Interviewer: Here is the chemical problem. The surface to be bound is crowded with lysine and arginine, yet it also has greasy patches and a little acid. A binder has to answer the positive charge without adding more of its own, and still bury something oily. The target is a putative transcriptional regulator from the Parcubacteria group, and the sequence shown may be only one domain of it.
Target sequence: MSQVISKKTDKKIKNEPVCGKALARGLKIFGDTWTLFIINSLSSGEKRFCELQREVGDLNPVTLTNRLKTLEGEGFIDRKKEAIDKLSVSYLLTKKGRGMLPVLKKIESFAKQYV
The starting antibody, VH and VL: VH: QVQLVQSGAEVKKPGASVKLSCKASGFTFTDYDMSWVRQAPGQGLEWMGEIDPKKGETNYAQKFQGRVTITADTSTSTAYMELSSLRSEDTAVYYCAREERVYVPSSPRRRYTYFDSWGQGTLVTVSS VL: DIQMTQSPSSLSASVGDKVTITCHASQGVYNYVAWYQQKPGKAPKPLIYAASYLASGVPSRFSGGGSGADYTLTISSLQPEDFATYYCQQVLSLHWTFGQGTKVEIK

Here is the predicted structure of the unmutated complex.
Amino acid sequence: MSQVISKKTDKKIKNEPVCGKALARGLKIFGDTWTLFIINSLSSGEKRFCELQREVGDLNPVTLTNRLKTLEGEGFIDRKKEAIDKLSVSYLLTKKGRGMLPVLKKIESFAKQYV
Amino acid sequence: QVQLVQSGAEVKKPGASVKLSCKASGFTFTDYDMSWVRQAPGQGLEWMGEIDPKKGETNYAQKFQGRVTITADTSTSTAYMELSSLRSEDTAVYYCAREERVYVPSSPRRRYTYFDSWGQGTLVTVSS
Amino acid sequence: DIQMTQSPSSLSASVGDKVTITCHASQGVYNYVAWYQQKPGKAPKPLIYAASYLASGVPSRFSGGGSGADYTLTISSLQPEDFATYYCQQVLSLHWTFGQGTKVEIK
């Protein structure tokens, strides 16, 4: 005799990812190597698209653009017109985006010890 | 001649709300984020939150999330901070401060922040 | 949140003394540090930004230094108007935090 298994009692259905909601949100944004390379590149200051592209290992321009749009849309980077050349734009970490720098430092510290 | 002039002292009972104002002059109000900072008697400075007056975007310290609301009226160049569900430990002087952004020669691509102009402070006393 | 811990909490000094106040961040803050001076009954005033740059109008006896997680404010020759409470602040990322303050008193 089969019991009716409610979809609401199935732990896999309740919009619950494998991890907690905050970690899942973070991994959707930052669970990507290229996104972390972009943030690391911007830690030294504002960069143009081509500078970013070189520093993240010649990432495909479409992919880089999409990553930058996601980071900008989430409020972790800004775009600004360069003061020297008003025709070009630079990318910079926002005060919110700089919050990822300690996270990168902890990844680095862990890798130094165990990897 | 940058000025931040705050509203006058308030006395409130526990459970009430208070809304403080900070009127800016001498600069383009929408070019600068505005912070609110409080200081309980004999204690240090505590950051509460901020607003981008141009976009209306806010960020709040976790301790005040759900109790604090920061707003800005660009037509009057005035920032506001409302704190609800007041308790006696909310007795403090409340400051508004302008967030200046600067570049420096040693790291010309980094944009640093500091609070370059502060209001005079507003005492809020919460007592039964 | 990044914690900022100042040392000492208070000190007594005489006019002409060299005073050093330290600020330890719970993680590296990449020189995103500001320092403020506050006198009783008054709002804080900026002294230092970007760890080592003097704010407008600040006398040259004030200097800032440090890197990584450890920063200092130095007053090379203390003057009567320098008796106040001093605060460091991290401005690397939200939520911004202040040190607990260092009160400099007349000996």

Designer: Everything we say about structure and binding here is computed, not measured. Residues are counted straight along each chain, not by an antibody numbering scheme. In the starting model, three VH acids, Asp33, Glu50 and Glu99, form salt bridges with the target's Lys95. VH Tyr103 and Arg109 to Arg111 reach the target's Ser43 to Glu46 and the nearby strands. The VL loops cover Lys95, Arg98, Leu101 and Pro102 of the target.

Interviewer: Round 1 is Y103K in VH, in CDR-H3. What happens?

Designer: Predicted affinity falls sharply, so the starting design stays. VH Tyr103 hydrogen-bonds to the target's Glu46 and Lys80 and packs against Glu46. With lysine the model finds no pose it trusts, so there are no new contacts to compare. A likely reason is that lysine loses the aromatic ring and brings a positive charge near Lys80.

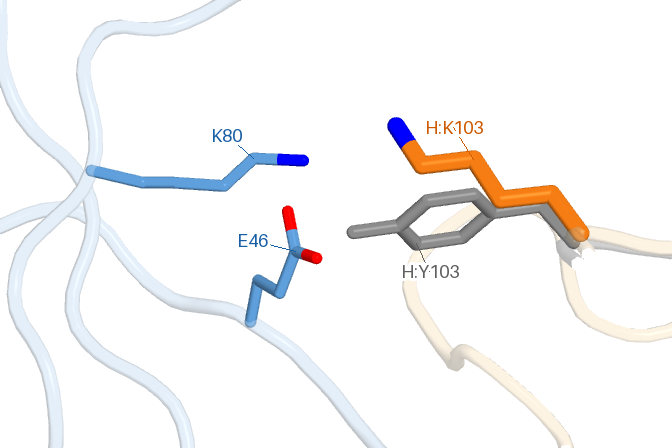
VH Y103K, laid onto the earlier pose, with the old side chain in gray, the new one in orange and the target's Glu46 and Lys80 in blue. Here and below, any dashes link polar atoms that lie close in one sampled model; the text goes by what most predictions agree on, which may be fewer bonds.

Interviewer: Round 2 moves to VL, with Y30F in CDR-L1. The two side chains differ by one hydroxyl.

Designer: Computed binding goes up, and F30 is carried forward. Both Tyr30 and Phe30 pack on the target's Leu101. Elsewhere, VH Arg109 loses its packing on Glu46. Perhaps the less polar ring suits greasy Leu101 better, though the contact itself looks the same.

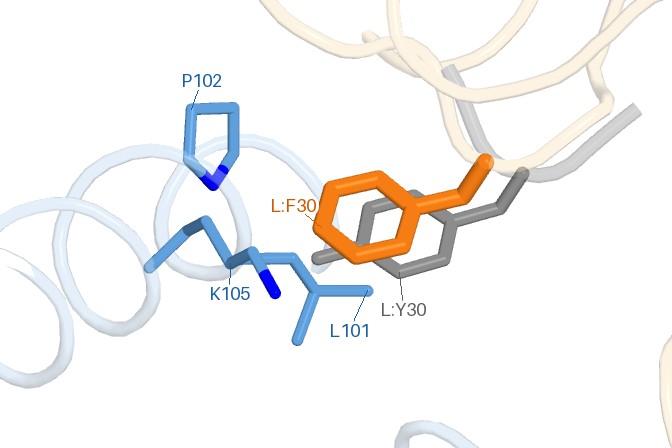
VL Y30F beside the target's Leu101, Pro102 and Lys105.

Interviewer: Round 3 is R109Y in VH, in CDR-H3, swapping a long charged chain for an aromatic one.

Designer: This one ranks worse than the best design so far and is dropped. VH Arg109 packs on the target's Gly45, shares a backbone-to-backbone hydrogen bond with Glu46, uses its side chain to bond Glu46's backbone, and forms a salt bridge with Glu51. Tyr109 keeps the backbone pairing and packs on Gly45 and Glu46, but the other two links vanish. VH Arg111 also no longer sits close to the like-charged Lys80. The contacts don't settle which difference matters.

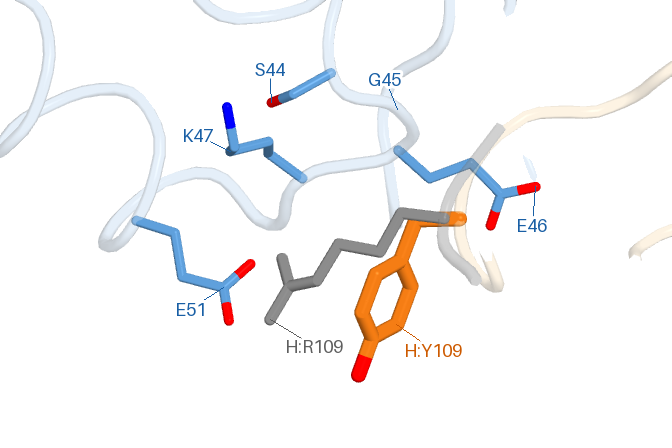
VH R109Y near the target's Ser44, Gly45, Glu46, Lys47 and Glu51.

Interviewer: In round 4, S93R puts a large charged side chain into CDR-L3 of VL.

Designer: Computed binding goes down by a wide margin, and Ser93 stays. That small serine only grazes the target's Lys95, Arg98 and Gly99. The arginine version has no trustworthy pose. Like charges probably repel here, since the new arginine would face both Lys95 and Arg98.

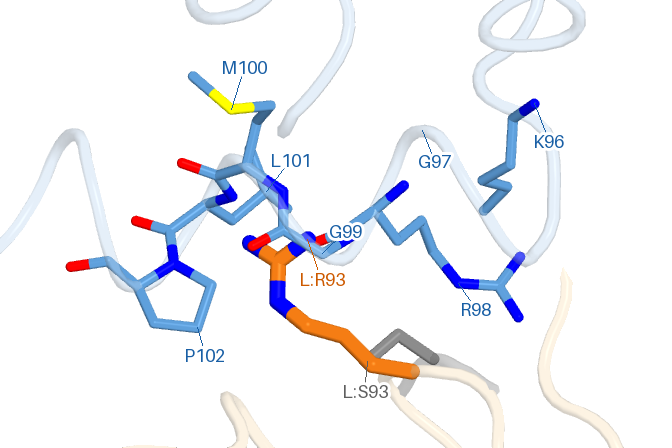
VL S93R, laid onto the earlier pose, with the target's Lys96, Gly97, Arg98, Gly99, Met100, Leu101 and Pro102.

Interviewer: Round 5 goes the other way on charge, with R110I in VH CDR-H3.

Designer: Predicted affinity rises, so I110 joins F30 in the best design so far. VH Arg110 packs on the target's Ser44, and its side chain hydrogen-bonds to the backbone of Ser43. Isoleucine gives up that bond but still packs on Ser44. Nearby, VH Arg111 gains packing on Leu92 and a backbone hydrogen bond to Arg98, and is no longer crowded by Lys80. VH Glu50 loses its packing on Lys95. Removing one positive charge from a positively charged site may be what helps.

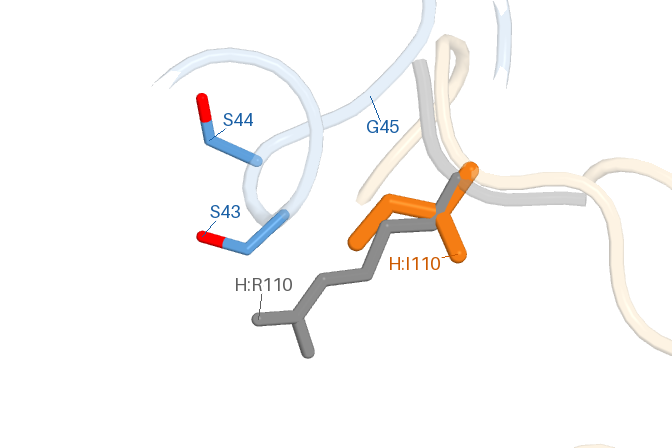
VH R110I beside the target's Ser43, Ser44 and Gly45.

Interviewer: Round 6 combines three changes: D33G and Y103F in VH, and S93F in VL.

Designer: The trio ranks far worse and is rejected. Before it, VH Asp33 holds a salt bridge with the target's Lys95, VH Tyr103 bonds to Glu46 and Lys80 while packing on Glu46, and VL Ser93 lightly touches Lys95, Arg98 and Gly99. Afterwards no reliable pose remains. Glycine cannot replace the charge of Asp33, which may contribute, but the three effects can't be separated.

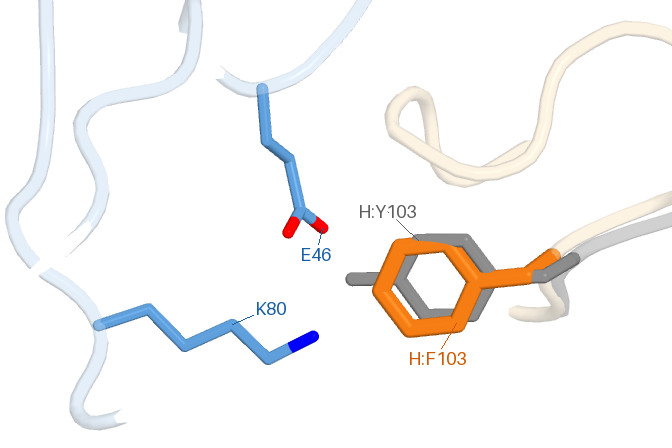
VH Y103F, one of the three changes, laid onto the earlier pose with the target's Glu46 and Lys80.

Interviewer: Round 7 is E100Q in VH CDR-H3, which removes a negative charge.

Designer: Computed binding holds level, and the best design so far keeps Glu100. Neither Glu100 nor Gln100 makes a lasting contact with the target, which fits the lack of any effect.

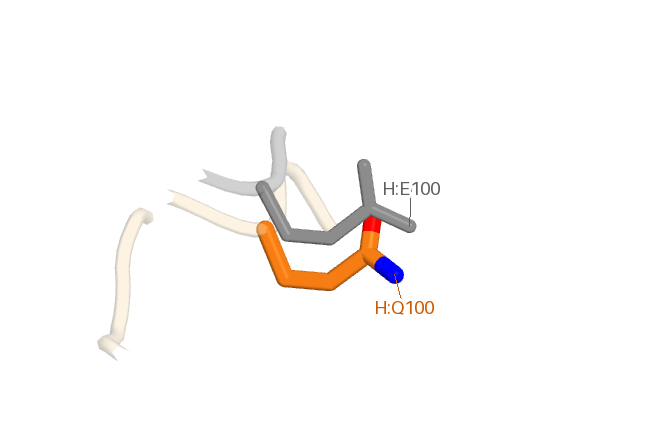
VH E100Q, with no target residue close enough to be drawn.

Interviewer: Round 8 changes E99Q in VH together with Y32S and L92I in VL.

Designer: Predicted affinity drops steeply, and none of the three is kept. VH Glu99 forms a salt bridge with the target's Lys95. VL Tyr32 packs on Arg98, while VL Leu92 makes a backbone hydrogen bond to Arg98 and packs on Pro102. With all three replaced, the model settles on no dependable pose. Losing Glu99's charge and Tyr32's ring could both hurt, but this round can't assign shares.

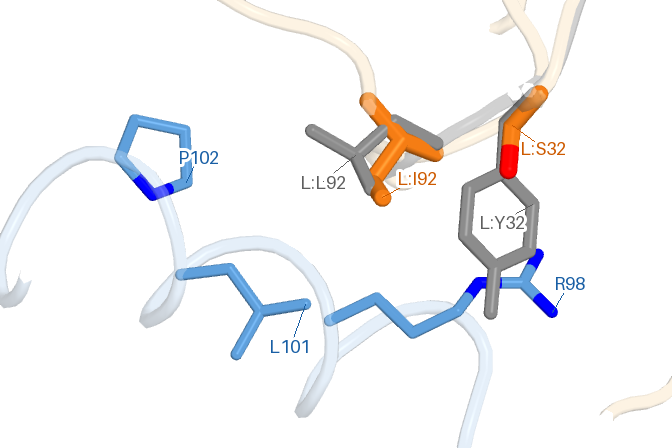
VL L92I and Y32S, laid onto the earlier pose with the target's Arg98, Leu101 and Pro102.

Interviewer: Round 9 has D33Q and Y103H in VH, plus W96E in VL. That removes one acid and adds another.

Designer: The combination ranks worse, so it goes no further. VL Glu96 does gain a salt bridge with the target's Lys95, where Trp96 had packed. But VH Gln33 only brushes Lys95 in place of Asp33's salt bridge, and VH His103 only brushes Glu46, without Tyr103's hydrogen bonds. VH Arg111 also loses its packing on Leu92 and its backbone bond to Arg98. The new salt bridge evidently doesn't make up for the whole set of losses.

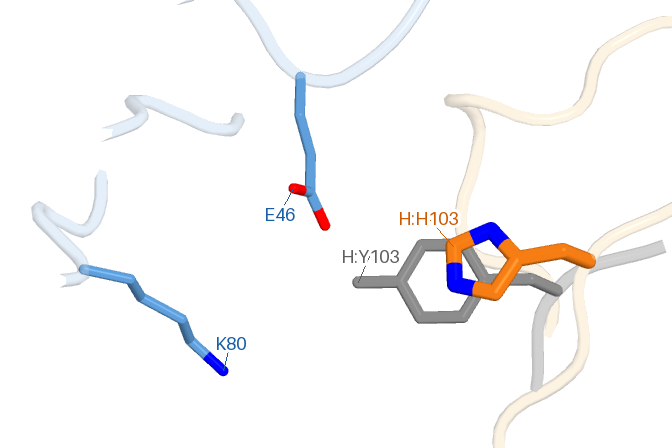
VH Y103H, one of the three changes, near the target's Glu46 and Lys80.

Interviewer: Round 10 rebuilds CDR-H3 of VH with Y103G, I110P and R111Y.

Designer: Computed binding goes down heavily, and the best design so far is unchanged. Gly103 has no steady contact, and Pro110 barely meets the target's Ser44, Gly45 and Glu46. Tyr111 is busy: it packs on Glu46, Lys80 and Leu92 and hydrogen-bonds to Lys80. VH Thr113 gains a bond to Arg98. Yet the whole pose shifts, and VH Arg109 loses its packing on Gly45, its side-chain bond to Glu46's backbone and its salt bridge with Glu51. Glycine has no side chain to replace Tyr103's contacts, a probable part of the cost.

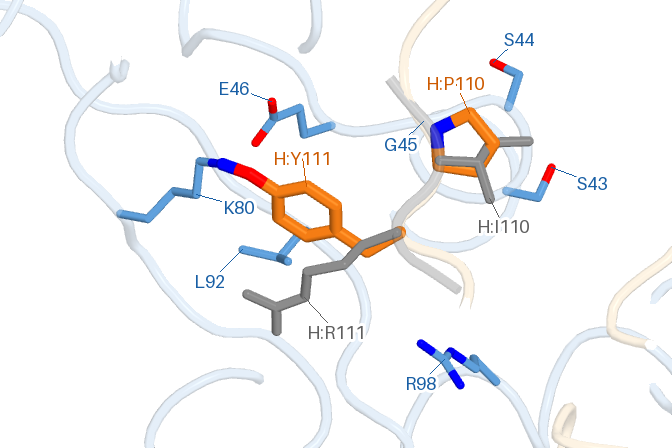
VH R111Y and I110P near the target's Ser43, Ser44, Gly45, Glu46, Lys80, Leu92 and Arg98.

Interviewer: Round 11 is V104P, also in VH CDR-H3, beside Tyr103.

Designer: It makes next to no difference to predicted affinity, so Val104 stays for now. Neither valine nor proline touches the target steadily. VH Thr113 gains a hydrogen bond to the target's Arg98, but that brings no clear benefit in the ranking.

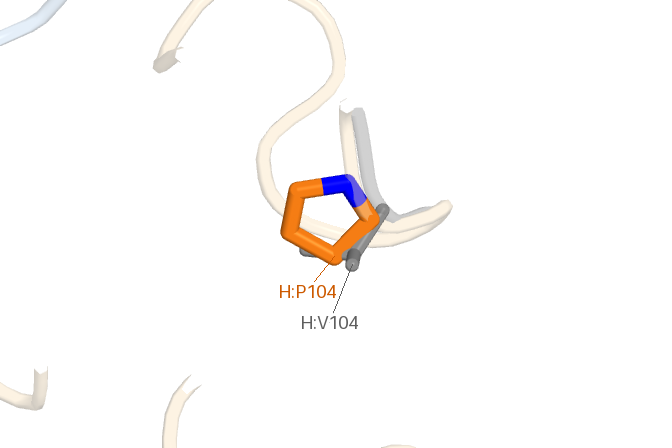
VH V104P, with no target residue close enough to be drawn.

Interviewer: Round 12 is E50Q in VH CDR-H2, a change of charge with little change of size.

Designer: Predicted affinity falls, and Glu50 remains. Its salt bridge with the target's Lys95 is gone, and Gln50 scarcely touches that lysine. VH Arg111 also loses its packing on Leu92. The simplest inference is that neutral glutamine can't pair with a positive lysine as glutamate does.

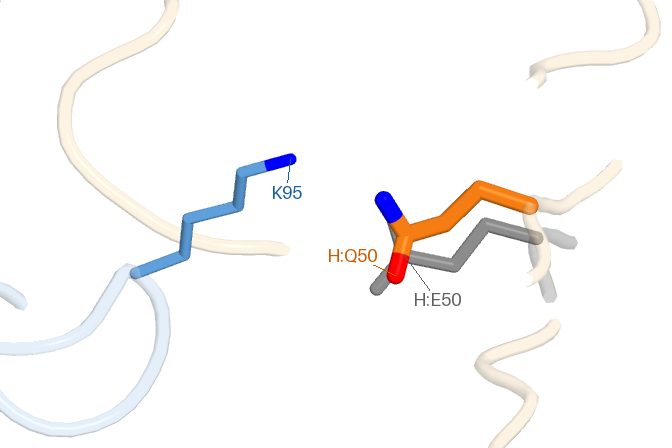
VH E50Q facing the target's Lys95.

Interviewer: Round 13 takes I110N and R111S in VH with F30L in VL.

Designer: That set ranks worse and is left out. VH Asn110 only skims the target's Ser43, Ser44 and Gly45, where Ile110 packs on Ser44. VH Ser111 loses Arg111's packing on Leu92 and its backbone bond to Arg98. VL Leu30 still packs on Leu101 but not on Pro102, which Phe30 also covers. VL Ser93 gains packing on Arg98, while VH Tyr103 loses its packing on Glu46. Smaller, more polar side chains in VH probably bury less, but no single change can be blamed.

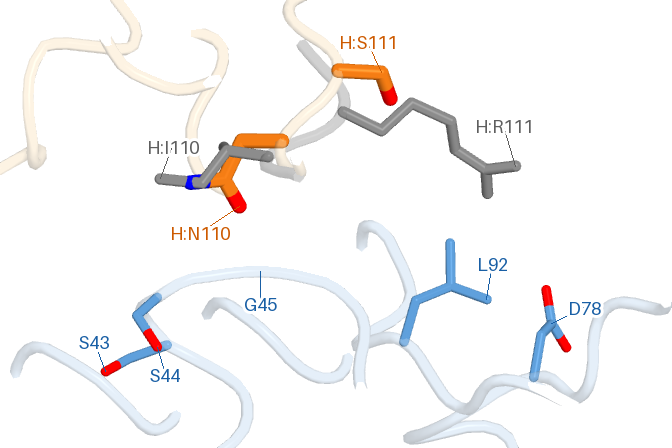
VH I110N and R111S near the target's Ser43, Ser44, Gly45, Asp78 and Leu92.

Interviewer: Round 14 tests Y32Q alone, in CDR-L1 of VL.

Designer: Computed binding goes down, so Tyr32 is retained. The tyrosine packs on the target's Arg98, whereas glutamine just grazes it. VH Arg111 loses its backbone hydrogen bond to Arg98 as well. An aromatic ring likely covers the arginine better than glutamine can.

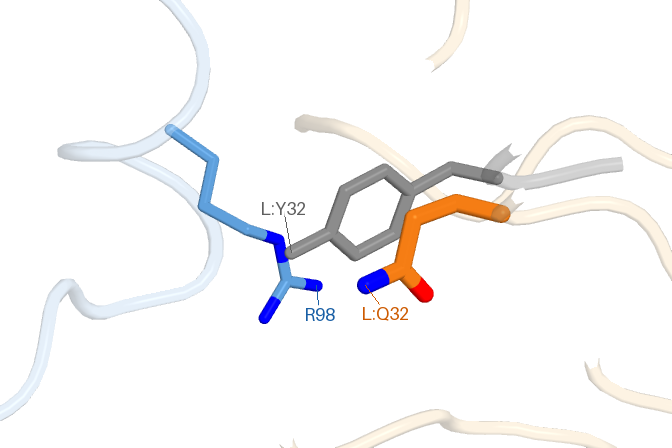
VL Y32Q beside the target's Arg98.

Interviewer: Round 15 is L92M in VL CDR-L3, one greasy side chain for another.

Designer: It ranks worse than the best design so far, and Leu92 stays. That is hard to read from the contacts. Met92 keeps the backbone hydrogen bond to the target's Arg98 and the packing on Pro102, and adds packing on Arg98. VH Glu50 even regains packing on Lys95. The one listed loss is VH Arg111's backbone bond to Arg98, which may not be the full story.

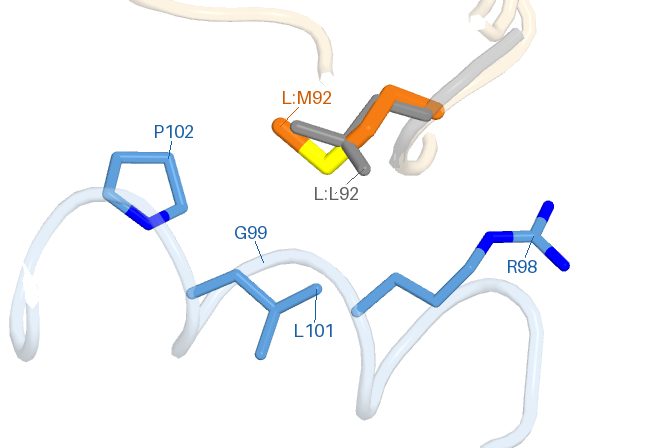
VL L92M near the target's Arg98, Gly99, Leu101 and Pro102.

Interviewer: Round 16 brings E50W in VH with L92Y and L94E in VL.

Designer: Predicted affinity falls a long way, and all three are discarded. They replace VH Glu50's salt bridge with the target's Lys95, VL Leu92's bond to Arg98 and packing on Pro102, and VL Leu94's packing on Lys95. No credible pose survives. Tryptophan can't supply Glu50's charge, a plausible part of the loss, but the round doesn't isolate it.

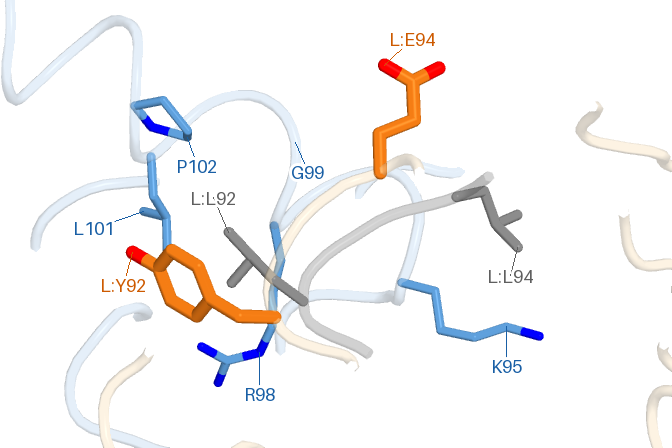
VL L92Y and L94E, laid onto the earlier pose with the target's Lys95, Arg98, Gly99, Leu101 and Pro102.

Interviewer: Round 17 pairs V104P and R109T in VH with W96F in VL.

Designer: Computed binding goes up, and all three changes are carried forward. VH Thr109 keeps the packing on the target's Gly45 and the backbone pairing with Glu46, but drops Arg109's side-chain bond and its salt bridge with Glu51. VL Phe96 packs on Lys95 as Trp96 did. VH Thr113 gains a bond to Arg98, and VL Ser93's side chain now bonds the backbones of Lys95 and Gly99. V104P alone is neutral, so the gain probably needs R109T, W96F or both. Which one, the rounds don't show.

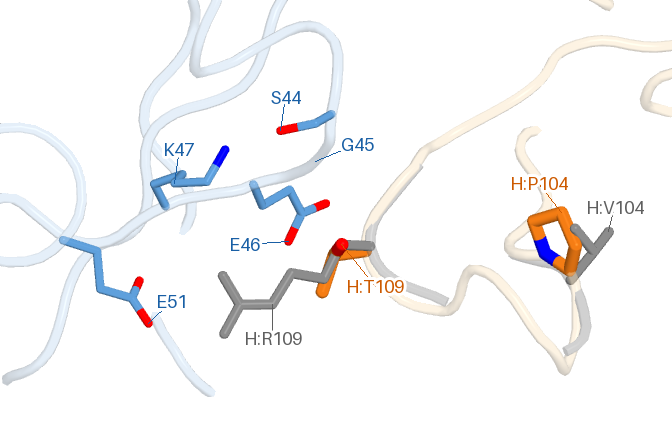
VH R109T and V104P near the target's Ser44, Gly45, Glu46, Lys47 and Glu51.

Interviewer: So where does the design end up?

Designer: The round 17 design is the best overall. It carries V104P, R109T and R110I in VH, and Y30F and W96F in VL, and it ranks far better than the start in the predictions.
Final VH and VL: VH: QVQLVQSGAEVKKPGASVKLSCKASGFTFTDYDMSWVRQAPGQGLEWMGEIDPKKGETNYAQKFQGRVTITADTSTSTAYMELSSLRSEDTAVYYCAREERVYPPSSPTIRYTYFDSWGQGTLVTVSS VL: DIQMTQSPSSLSASVGDKVTITCHASQGVFNYVAWYQQKPGKAPKPLIYAASYLASGVPSRFSGGGSGADYTLTISSLQPEDFATYYCQQVLSLHFTFGQGTKVEIK

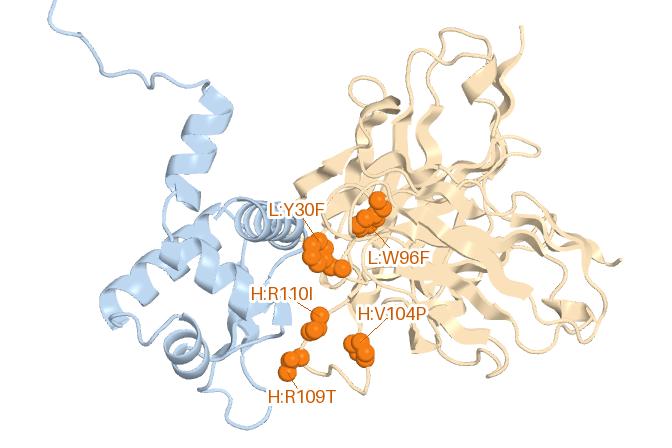
The whole final complex, with the target in pale blue, the binder in pale orange and the changed side chains as orange spheres.

Interviewer: What does this target want from a binder?

Designer: First, the predictions favor acid around the target's Lys95. VH Glu50 has the clearest support, since the single change to glutamine lowers predicted affinity. VH Asp33 and Glu99 make the same kind of salt bridge, but they change only in groups that lose.

Second, they favor aromatic rings in two places. VL Tyr32 covers Arg98, and VH Tyr103 serves Glu46 and Lys80. Every replacement tried at either position loses, though only Y32Q and Y103K are tested alone.

Third, they favor greasy side chains at VL 30, over Leu101 and Pro102, and at VH 110, against Ser44. Phenylalanine and isoleucine each win there alone. Leucine at VL 92 also beats methionine, for reasons the contacts leave open. Phenylalanine at VL 96 and threonine at VH 109 look acceptable, but their gain is shared.

What to avoid is extra positive charge facing the lysines and arginines: arginine at VL 93 and lysine at VH 103 both cost a lot in the predictions. Nor does a new salt bridge guarantee a gain, as the W96E group shows. VH 100 and 104, which don't touch the target, matter little in the single changes tried.